# Mutational analysis of a nanobody directed at a Streptosporangiaceae transcriptional regulator

The target is a transcriptional regulator from the Streptosporangiaceae, or possibly a single domain of one. The site is a mainly helical surface, with adjoining loops, on which hydrophobic and charged side chains lie close together.

Target sequence: MAPTIRLRDGVPERLKKLFDCSTDMALAETIGIDQSQWSRVARGVSAPGPAFQAQLLLAVEGKDLDFYTLFEVVKGETERRSA

Starting nanobody (VHH) sequence: DVQLVESGGGLVQAGGSLRVSCAASGRTSRIRVMGWFRQAPGKEREFVAAINLINDRTYYADSVKGRFTISRDSAKNTVYLQMNSLKPEDTAVYYCAASHSIAALYTPEESKYKYWGQGTQVTVSS

Predicted starting complex, target first:
Amino acid sequence: MAPTIRLRDGVPERLKKLFDCSTDMALAETIGIDQSQWSRVARGVSAPGPAFQAQLLLAVEGKDLDFYTLFEVVKGETERRSA
Amino acid sequence: DVQLVESGGGLVQAGGSLRVSCAASGRTSRIRVMGWFRQAPGKEREFVAAINLINDRTYYADSVKGRFTISRDSAKNTVYLQMNSLKPEDTAVYYCAASHSIAALYTPEESKYKYWGQGTQVTVSS
């Protein structure tokens, strides 16, 4: 599979603290990303598309967060089990 | 829920200045954006200005840039619109609006704002 972009583990929790949100629903609303899309990307079921990436980067503008603190490049993979 | 109350509208001569205020009350902790729209008779409501309550960044319609300034009082959940160099074309009902989402700042459409005030009339005479 081709390489892709994923949201880094722990980013949803970090952002909830940043925006003083208690739920993923409140966080998605604050950022302006559809709740279902947020959930799929945060769970790793879907890759973050260009609009998702842009919206999130705009939401954190002025914070000490950039593309590589939020996202990571991963090699395409078949389903692998990890420890 | 959230209530928005505008004040400070009135009659002013062209070239003059006026400041309108919007006080937010109720469950305001999740309000991320406050701003102003205006509607002249026979026209669609249009975006004027908004402020990001998280980082205080401000946004303006081109027609008011350099003449209008939006600001806020963080202690009172109140935003202000200082309107200088007023023109007859600025005559409108000015509405305060608020959103839970910072996305309201990137596409300044009415549909992005959940809460609305009743409006305050600003009339600019020749």
């Amino acid at each position: 599979m081709a390489p892709t972009i994923r949201l880094r583990d722990g980013v949803p929790e970090r952002l909830k603290k940043l925006f003083d949100c208690s739920t993923d629903m409140a966080l998605a609303e604050t950022i302006g990303i559809d709740q279902s899309q947020w959930s799929r990307v945060a769970r790793g079921v879907s890759a973050p598309g260009p609009a998702f990436q842009a919206q999130l980067l705009l939401a954190v503008e002025g914070k000490d967060l950039d593309f590589y603190t939020l996202f990571e490049v991963v090699k395409g993979e078949t389903e692998r089990r990890s420890a | 829920d959230v209530q928005l109350v505008e004040s400070g509208g009135g009659l002013v001569q062209a070239g003059g200045s006026l400041r309108v205020s919007c006080a937010a009350s109720g469950r305001t902790s999740r309000i991320r954006v406050m701003g102003w729209f205006r509607q002249a008779p026979g026209k669609e409501r249009e975006f004027v200005a908004a402020i990001n309550l998280i980082n205080d960044r401000t946004y303006y319609a081109d027609s008011v840039k350099g003449r209008f300034t939006i600001s806020r009082d963080s202690a009172k959940n109140t935003v202000y619109l200082q309107m200088n160099s007023l023109k007859p074309e600025d005559t409108a009902v000015y509405y305060c609006a608020a959103s839970h989402s910072i996305a309201a700042l990137y596409t300044p459409e009415e549909s992005k704002y959940k809460y609305w005030g009743q409006g305050t009339q600003v009339t600019v005479s020749s």

All structures and binding effects described here come from computation rather than experiment. Numbering is sequential along each chain and follows no antibody scheme. Each round mutates the parent sequence, meaning the best binder design up to that point.

The starting binder uses all three complementarity-determining regions (CDRs). It contacts the target through Arg30 and Arg32 in CDR1, Ile54 and Arg57 in CDR2, and His100, Ser101, Ile102 and Tyr106 in CDR3.

## Round 1: p.Arg57Lys + p.Ser101Glu

The combination p.Arg57Lys + p.Ser101Glu is predicted to be deleterious. In the parent sequence, Arg57 forms a salt bridge with target Glu61, and Ser101 hydrogen-bonds to the backbone of target Glu29. The variant cannot be placed reliably, so its contacts are unknown. Either lysine's shorter reach or a new negative charge near Glu29 could be responsible.

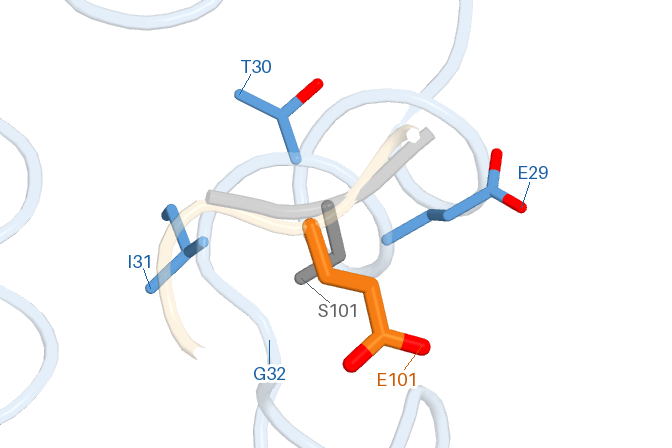
Binder mutation p.Ser101Glu, with the old side chain in gray, the new one in orange, and target Glu29, Thr30, Ile31 and Gly32 in blue. Only one of the repeated predictions is pictured each time, with dashes for its possible hydrogen bonds; the text goes by what most predictions agree on, which may be fewer bonds.

## Round 2: p.Arg32Trp + p.Arg57Phe

With p.Arg32Trp + p.Arg57Phe, the nanobody is a much poorer predicted binder. Its Arg32 normally lies against target Thr30, hydrogen-bonding to that residue and to the backbone of target Phe19. No dependable binding mode emerges, plausibly because aromatic rings reproduce neither this network nor the salt bridge to target Glu61.

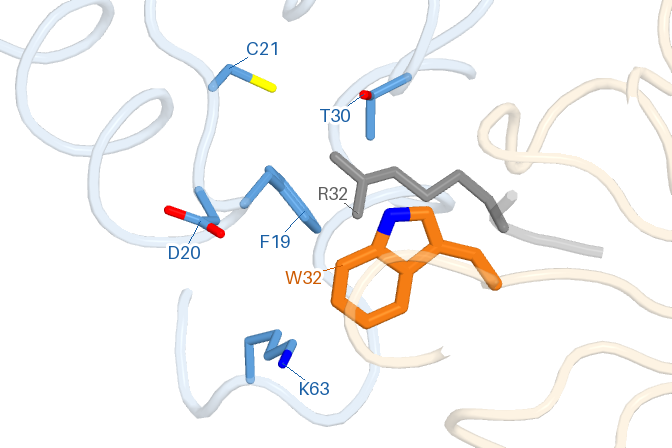
Binder mutation p.Arg32Trp beside target Phe19, Asp20, Cys21, Thr30 and Lys63.

## Round 3: p.Ser101Asp

On its own, p.Ser101Asp is predicted to be strongly deleterious. Serine's hydroxyl can donate a hydrogen bond to the backbone of target Glu29, whereas aspartate's carboxylate cannot and may be repelled by this acidic neighbour. The explanation is an inference, since the variant's orientation is uncertain.

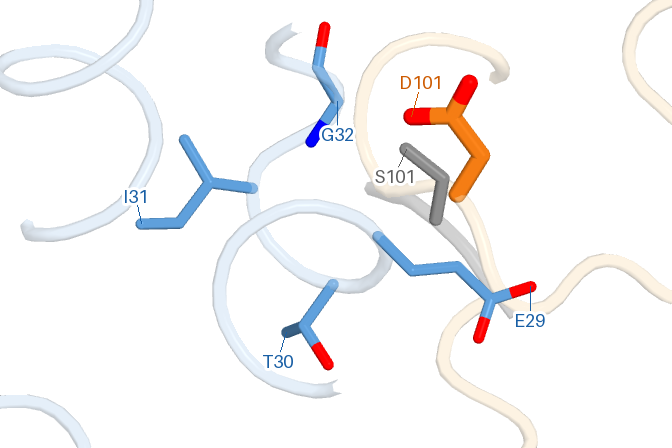
Binder mutation p.Ser101Asp, superimposed on the parent's pose, with target Glu29 to Gly32.

## Round 4: p.His100Tyr + p.Ile102Asn

A much poorer predicted binder results from p.His100Tyr + p.Ile102Asn. The parent's His100 rests against target Glu29, while its Ile102 contacts target Ala59 and shares a main-chain hydrogen bond with target Thr30. Polar asparagine may suit this hydrophobic contact badly, but the new interface is unresolved and the larger tyrosine may also contribute.

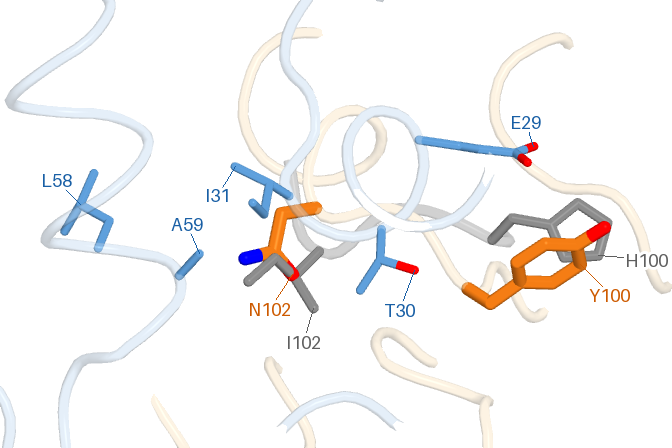
Binder mutations p.His100Tyr + p.Ile102Asn with target Glu29, Thr30, Ile31, Leu58 and Ala59.

## Round 5: p.Ser101Tyr + p.Tyr106Trp

Enlarging two CDR3 side chains through p.Ser101Tyr + p.Tyr106Trp is predicted to be deleterious. The original serine bonds to the target backbone, and the original tyrosine leans on target Leu58. Added bulk may crowd either contact, although there is no trustworthy model of the variant complex to confirm this.

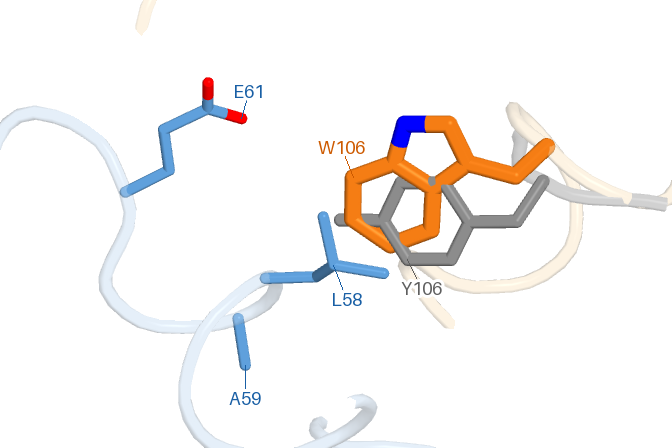
Binder mutation p.Tyr106Trp, overlaid on the parent's pose, near target Leu58, Ala59 and Glu61.

## Round 6: p.Arg32Lys + p.Ser101Gly

The p.Arg32Lys + p.Ser101Gly variant is a far poorer predicted binder, and its placement is unclear. Lysine keeps the charge but lacks the branched guanidinium group that probably links target Phe19 and Thr30. Glycine removes the hydroxyl facing target Glu29 and may loosen CDR3.

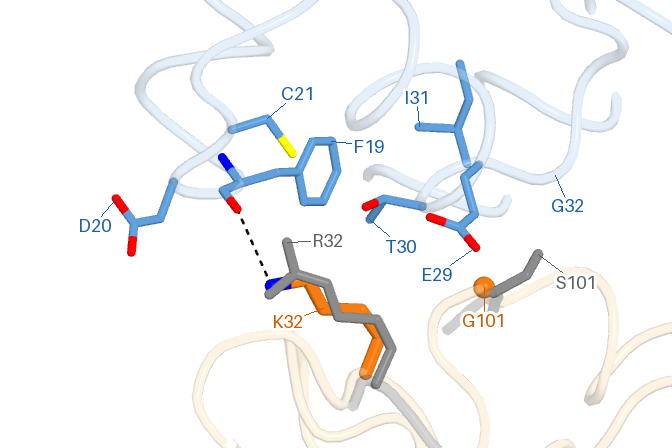
Binder mutations p.Arg32Lys + p.Ser101Gly with target Phe19 to Cys21 and Glu29 to Gly32.

## Round 7: p.Tyr106Thr

The mutation p.Tyr106Thr is predicted to be neutral and is not carried forward. Where tyrosine packs against target Leu58, the smaller threonine only grazes target Gln55 and Leu58. The ring's contact therefore seems to contribute little in this background.

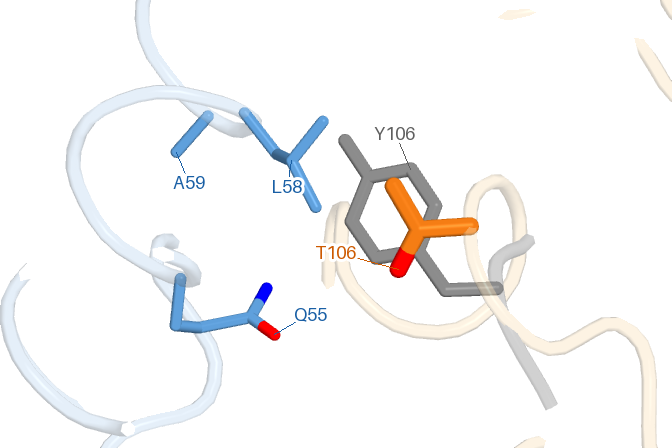
Binder mutation p.Tyr106Thr beside target Gln55, Leu58 and Ala59.

## Round 8: p.Arg32Asn + p.Ser101Met

Together, p.Arg32Asn + p.Ser101Met are predicted to be deleterious. No new contacts can be assigned with confidence. Asparagine may be too short to span target Phe19 and Thr30 as arginine does, and methionine has no hydroxyl to offer the backbone of target Glu29.

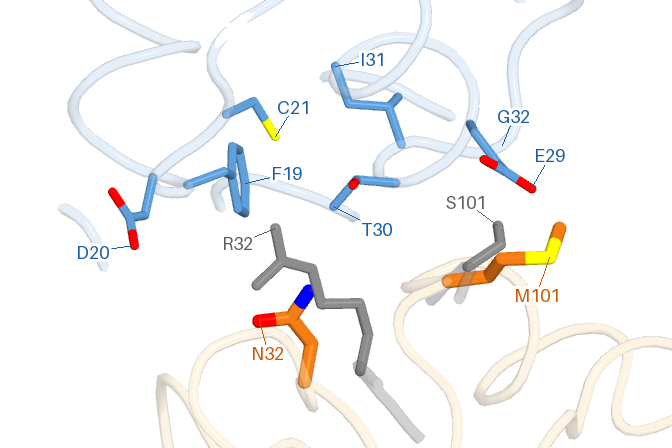
Binder mutations p.Arg32Asn + p.Ser101Met with target Phe19 to Cys21 and Glu29 to Gly32.

## Round 9: p.Arg32Leu

Introducing p.Arg32Leu alone gives a much poorer predicted binder, showing that this CDR1 position matters independently. The complex is ill-defined, but an aliphatic side chain cannot replace arginine's hydrogen bonds to target Phe19 and Thr30, which probably accounts for the loss.

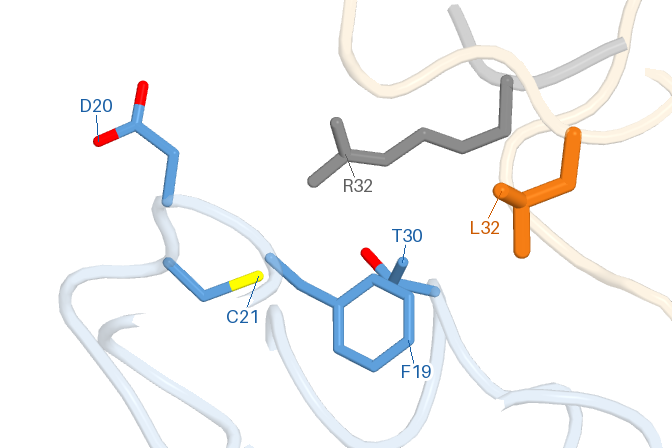
Binder mutation p.Arg32Leu near target Phe19, Asp20, Cys21 and Thr30.

## Round 10: p.Ser101Arg + p.Ile102Phe

In CDR3, p.Ser101Arg + p.Ile102Phe is predicted to be strongly deleterious. Both original residues hydrogen-bond to the target backbone, at Glu29 and Thr30 respectively. Larger side chains could obstruct so close an approach, though the variant's geometry is uncertain and the two effects cannot be separated.

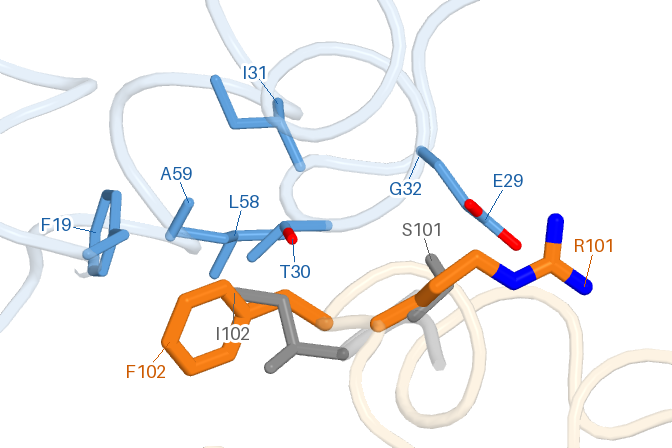
Binder mutations p.Ser101Arg + p.Ile102Phe with target Phe19, Glu29 to Gly32, Leu58 and Ala59.

## Round 11: p.Arg32His

The nanobody carrying p.Arg32His is a poorer predicted binder, with no well-defined position on the target. Histidine can form hydrogen bonds, but it is shorter than arginine and mostly uncharged. Polarity alone thus appears insufficient to engage target Phe19 and Thr30.

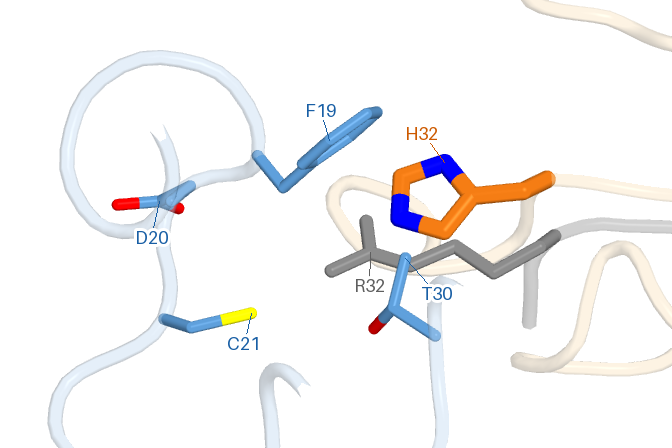
Binder mutation p.Arg32His beside target Phe19, Asp20, Cys21 and Thr30.

## Round 12: p.Arg30Tyr + p.Arg32Asn

The CDR1 pair p.Arg30Tyr + p.Arg32Asn is predicted to be strongly deleterious, so the starting design remains the parent sequence. Binder Arg30 originally rests on target Ala26, and Arg32 bonds to target Phe19 and Thr30. The replacement contacts are unknown, but losing two positive charges near an acidic surface may compound the disruption of those bonds.

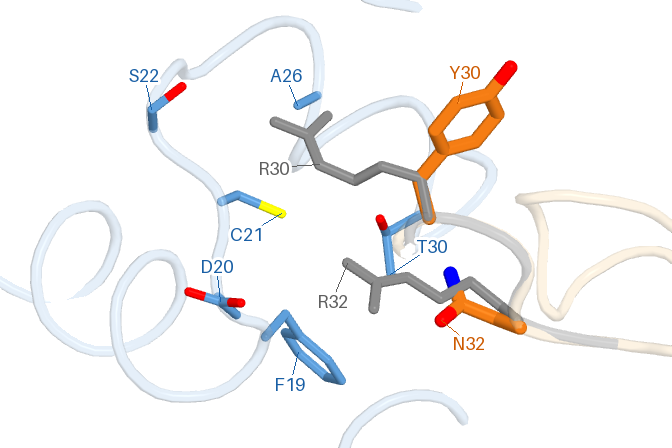
Binder mutations p.Arg30Tyr + p.Arg32Asn, superimposed on the parent's pose, with target Phe19 to Ser22, Ala26 and Thr30.

## Round 13: p.Ile54Phe

In CDR2, p.Ile54Phe is predicted to be strongly beneficial, and the variant becomes the parent sequence. Isoleucine packs only against target Phe19, whereas phenylalanine also reaches target Leu18 and Lys63. Binder Ile102 additionally gains packing against target Thr30. The broad aromatic ring probably covers this largely hydrophobic patch more completely, perhaps including the aliphatic part of the lysine.

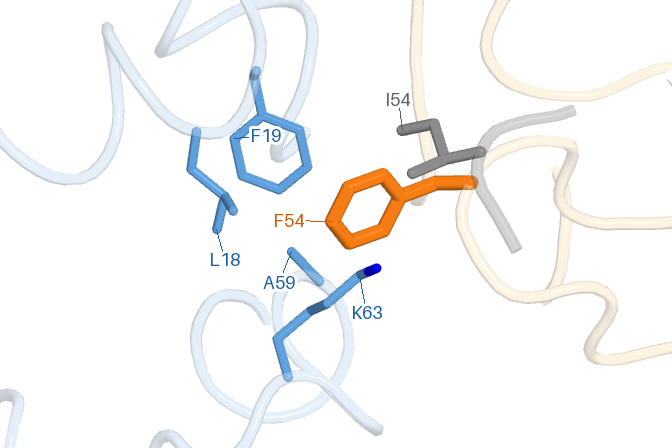
Binder mutation p.Ile54Phe with target Leu18, Phe19, Ala59 and Lys63.

## Round 14: p.His100Arg + p.Leu105Ala

Adding p.His100Arg + p.Leu105Ala to the Phe54 parent yields a much better predicted binder, and both mutations are carried forward. Arg100 keeps histidine's packing against target Glu29 and adds a salt bridge to it. Binder Arg30 also regains its starting contact with target Ala26. Neither leucine nor alanine at binder position 105 touches the target consistently. Charge pairing is therefore the likelier explanation, although neither mutation is tested alone.

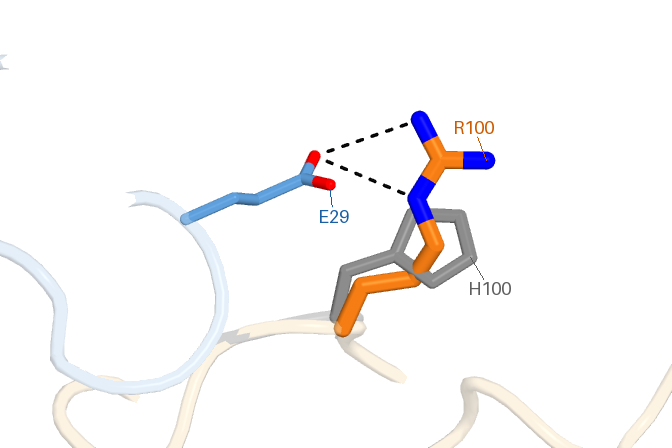
Binder mutation p.His100Arg beside target Glu29.

## Round 15: p.Tyr59Asp + p.Ser101Ala

Relative to the updated parent sequence, p.Tyr59Asp + p.Ser101Ala is predicted to be strongly deleterious. In CDR2, Tyr59 brushes target Glu61, while Asp59 makes no persistent contact. Ala101 loses the hydrogen bond to the target backbone and only skims target Glu29, Thr30 and Gly32. That loss, or the added negative charge, may outweigh a new hydrogen bond between binder Tyr106 and target Glu61.

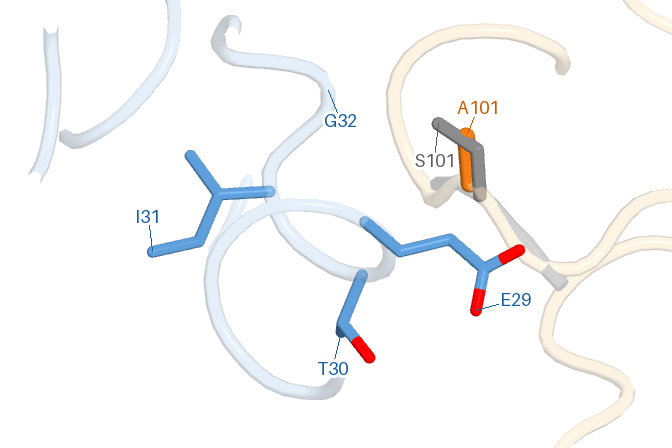
Binder mutation p.Ser101Ala with target Glu29 to Gly32.

## Round 16: p.Phe54Met + p.Tyr106Val

The p.Phe54Met + p.Tyr106Val variant is a far poorer predicted binder than its parent. Met54 still contacts target Phe19 and makes a backbone hydrogen bond with target Lys63, but loses the ring's packing against Leu18 and Lys63. Val106 retains only marginal contact with target Leu58. Because shrinking Tyr106 is neutral in round 7, losing Phe54 is the more probable cause, though the substitution and background differ.

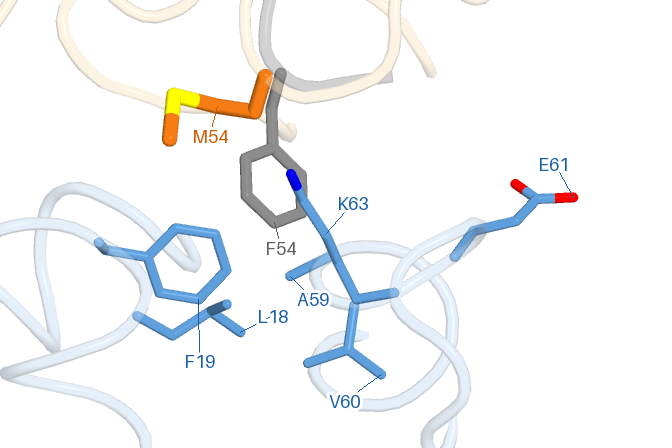
Binder mutation p.Phe54Met with target Leu18, Phe19, Ala59 to Glu61 and Lys63.

## The resulting design: p.Ile54Phe + p.His100Arg + p.Leu105Ala

The best design overall is that of round 14, a much better predicted binder than the starting nanobody, with a confidently modelled interface.

Final sequence: DVQLVESGGGLVQAGGSLRVSCAASGRTSRIRVMGWFRQAPGKEREFVAAINLFNDRTYYADSVKGRFTISRDSAKNTVYLQMNSLKPEDTAVYYCAASRSIAAAYTPEESKYKYWGQGTQVTVSS

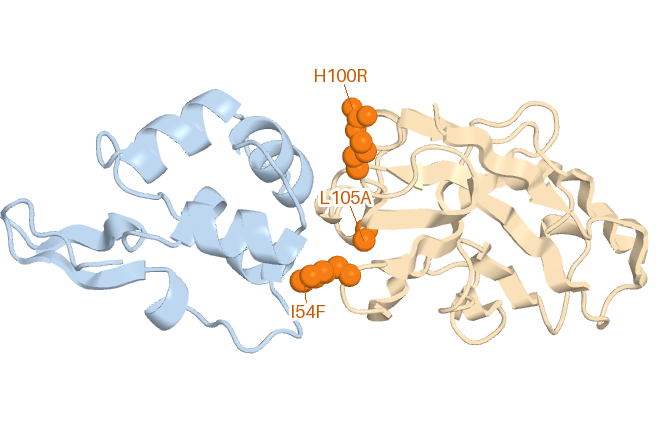
The whole final complex, with the target in pale blue, the binder in pale orange and side chains that differ from the start as orange spheres.

The predictions favor a binder that covers the target's hydrophobic residues and pairs arginines with the nearby glutamates. Aromatic Phe54 covers target Leu18, Phe19 and Lys63, while aliphatic Ile102 lies against target Phe19, Thr30 and Ala59. Binder Arg30 and Arg100 form salt bridges with target Glu29. Binder Arg57 does the same with target Glu61, whose backbone hydrogen-bonds to binder Asn55. Positions 30, 57, 100 and 102 are mutated only in combinations, so their individual preferences remain tentative.

The predictions also favor keeping the side chains that bond to the target backbone at Phe19 and Glu29: the long, charged arginine at binder position 32 and the small, hydroxyl-bearing serine at 101. Position 106 appears more permissive, tolerating threonine in the starting background. The changes they disfavor are replacing Arg32 or Ser101, bringing an acidic side chain near target Glu29 and, probably, giving up the aromatic ring at binder position 54.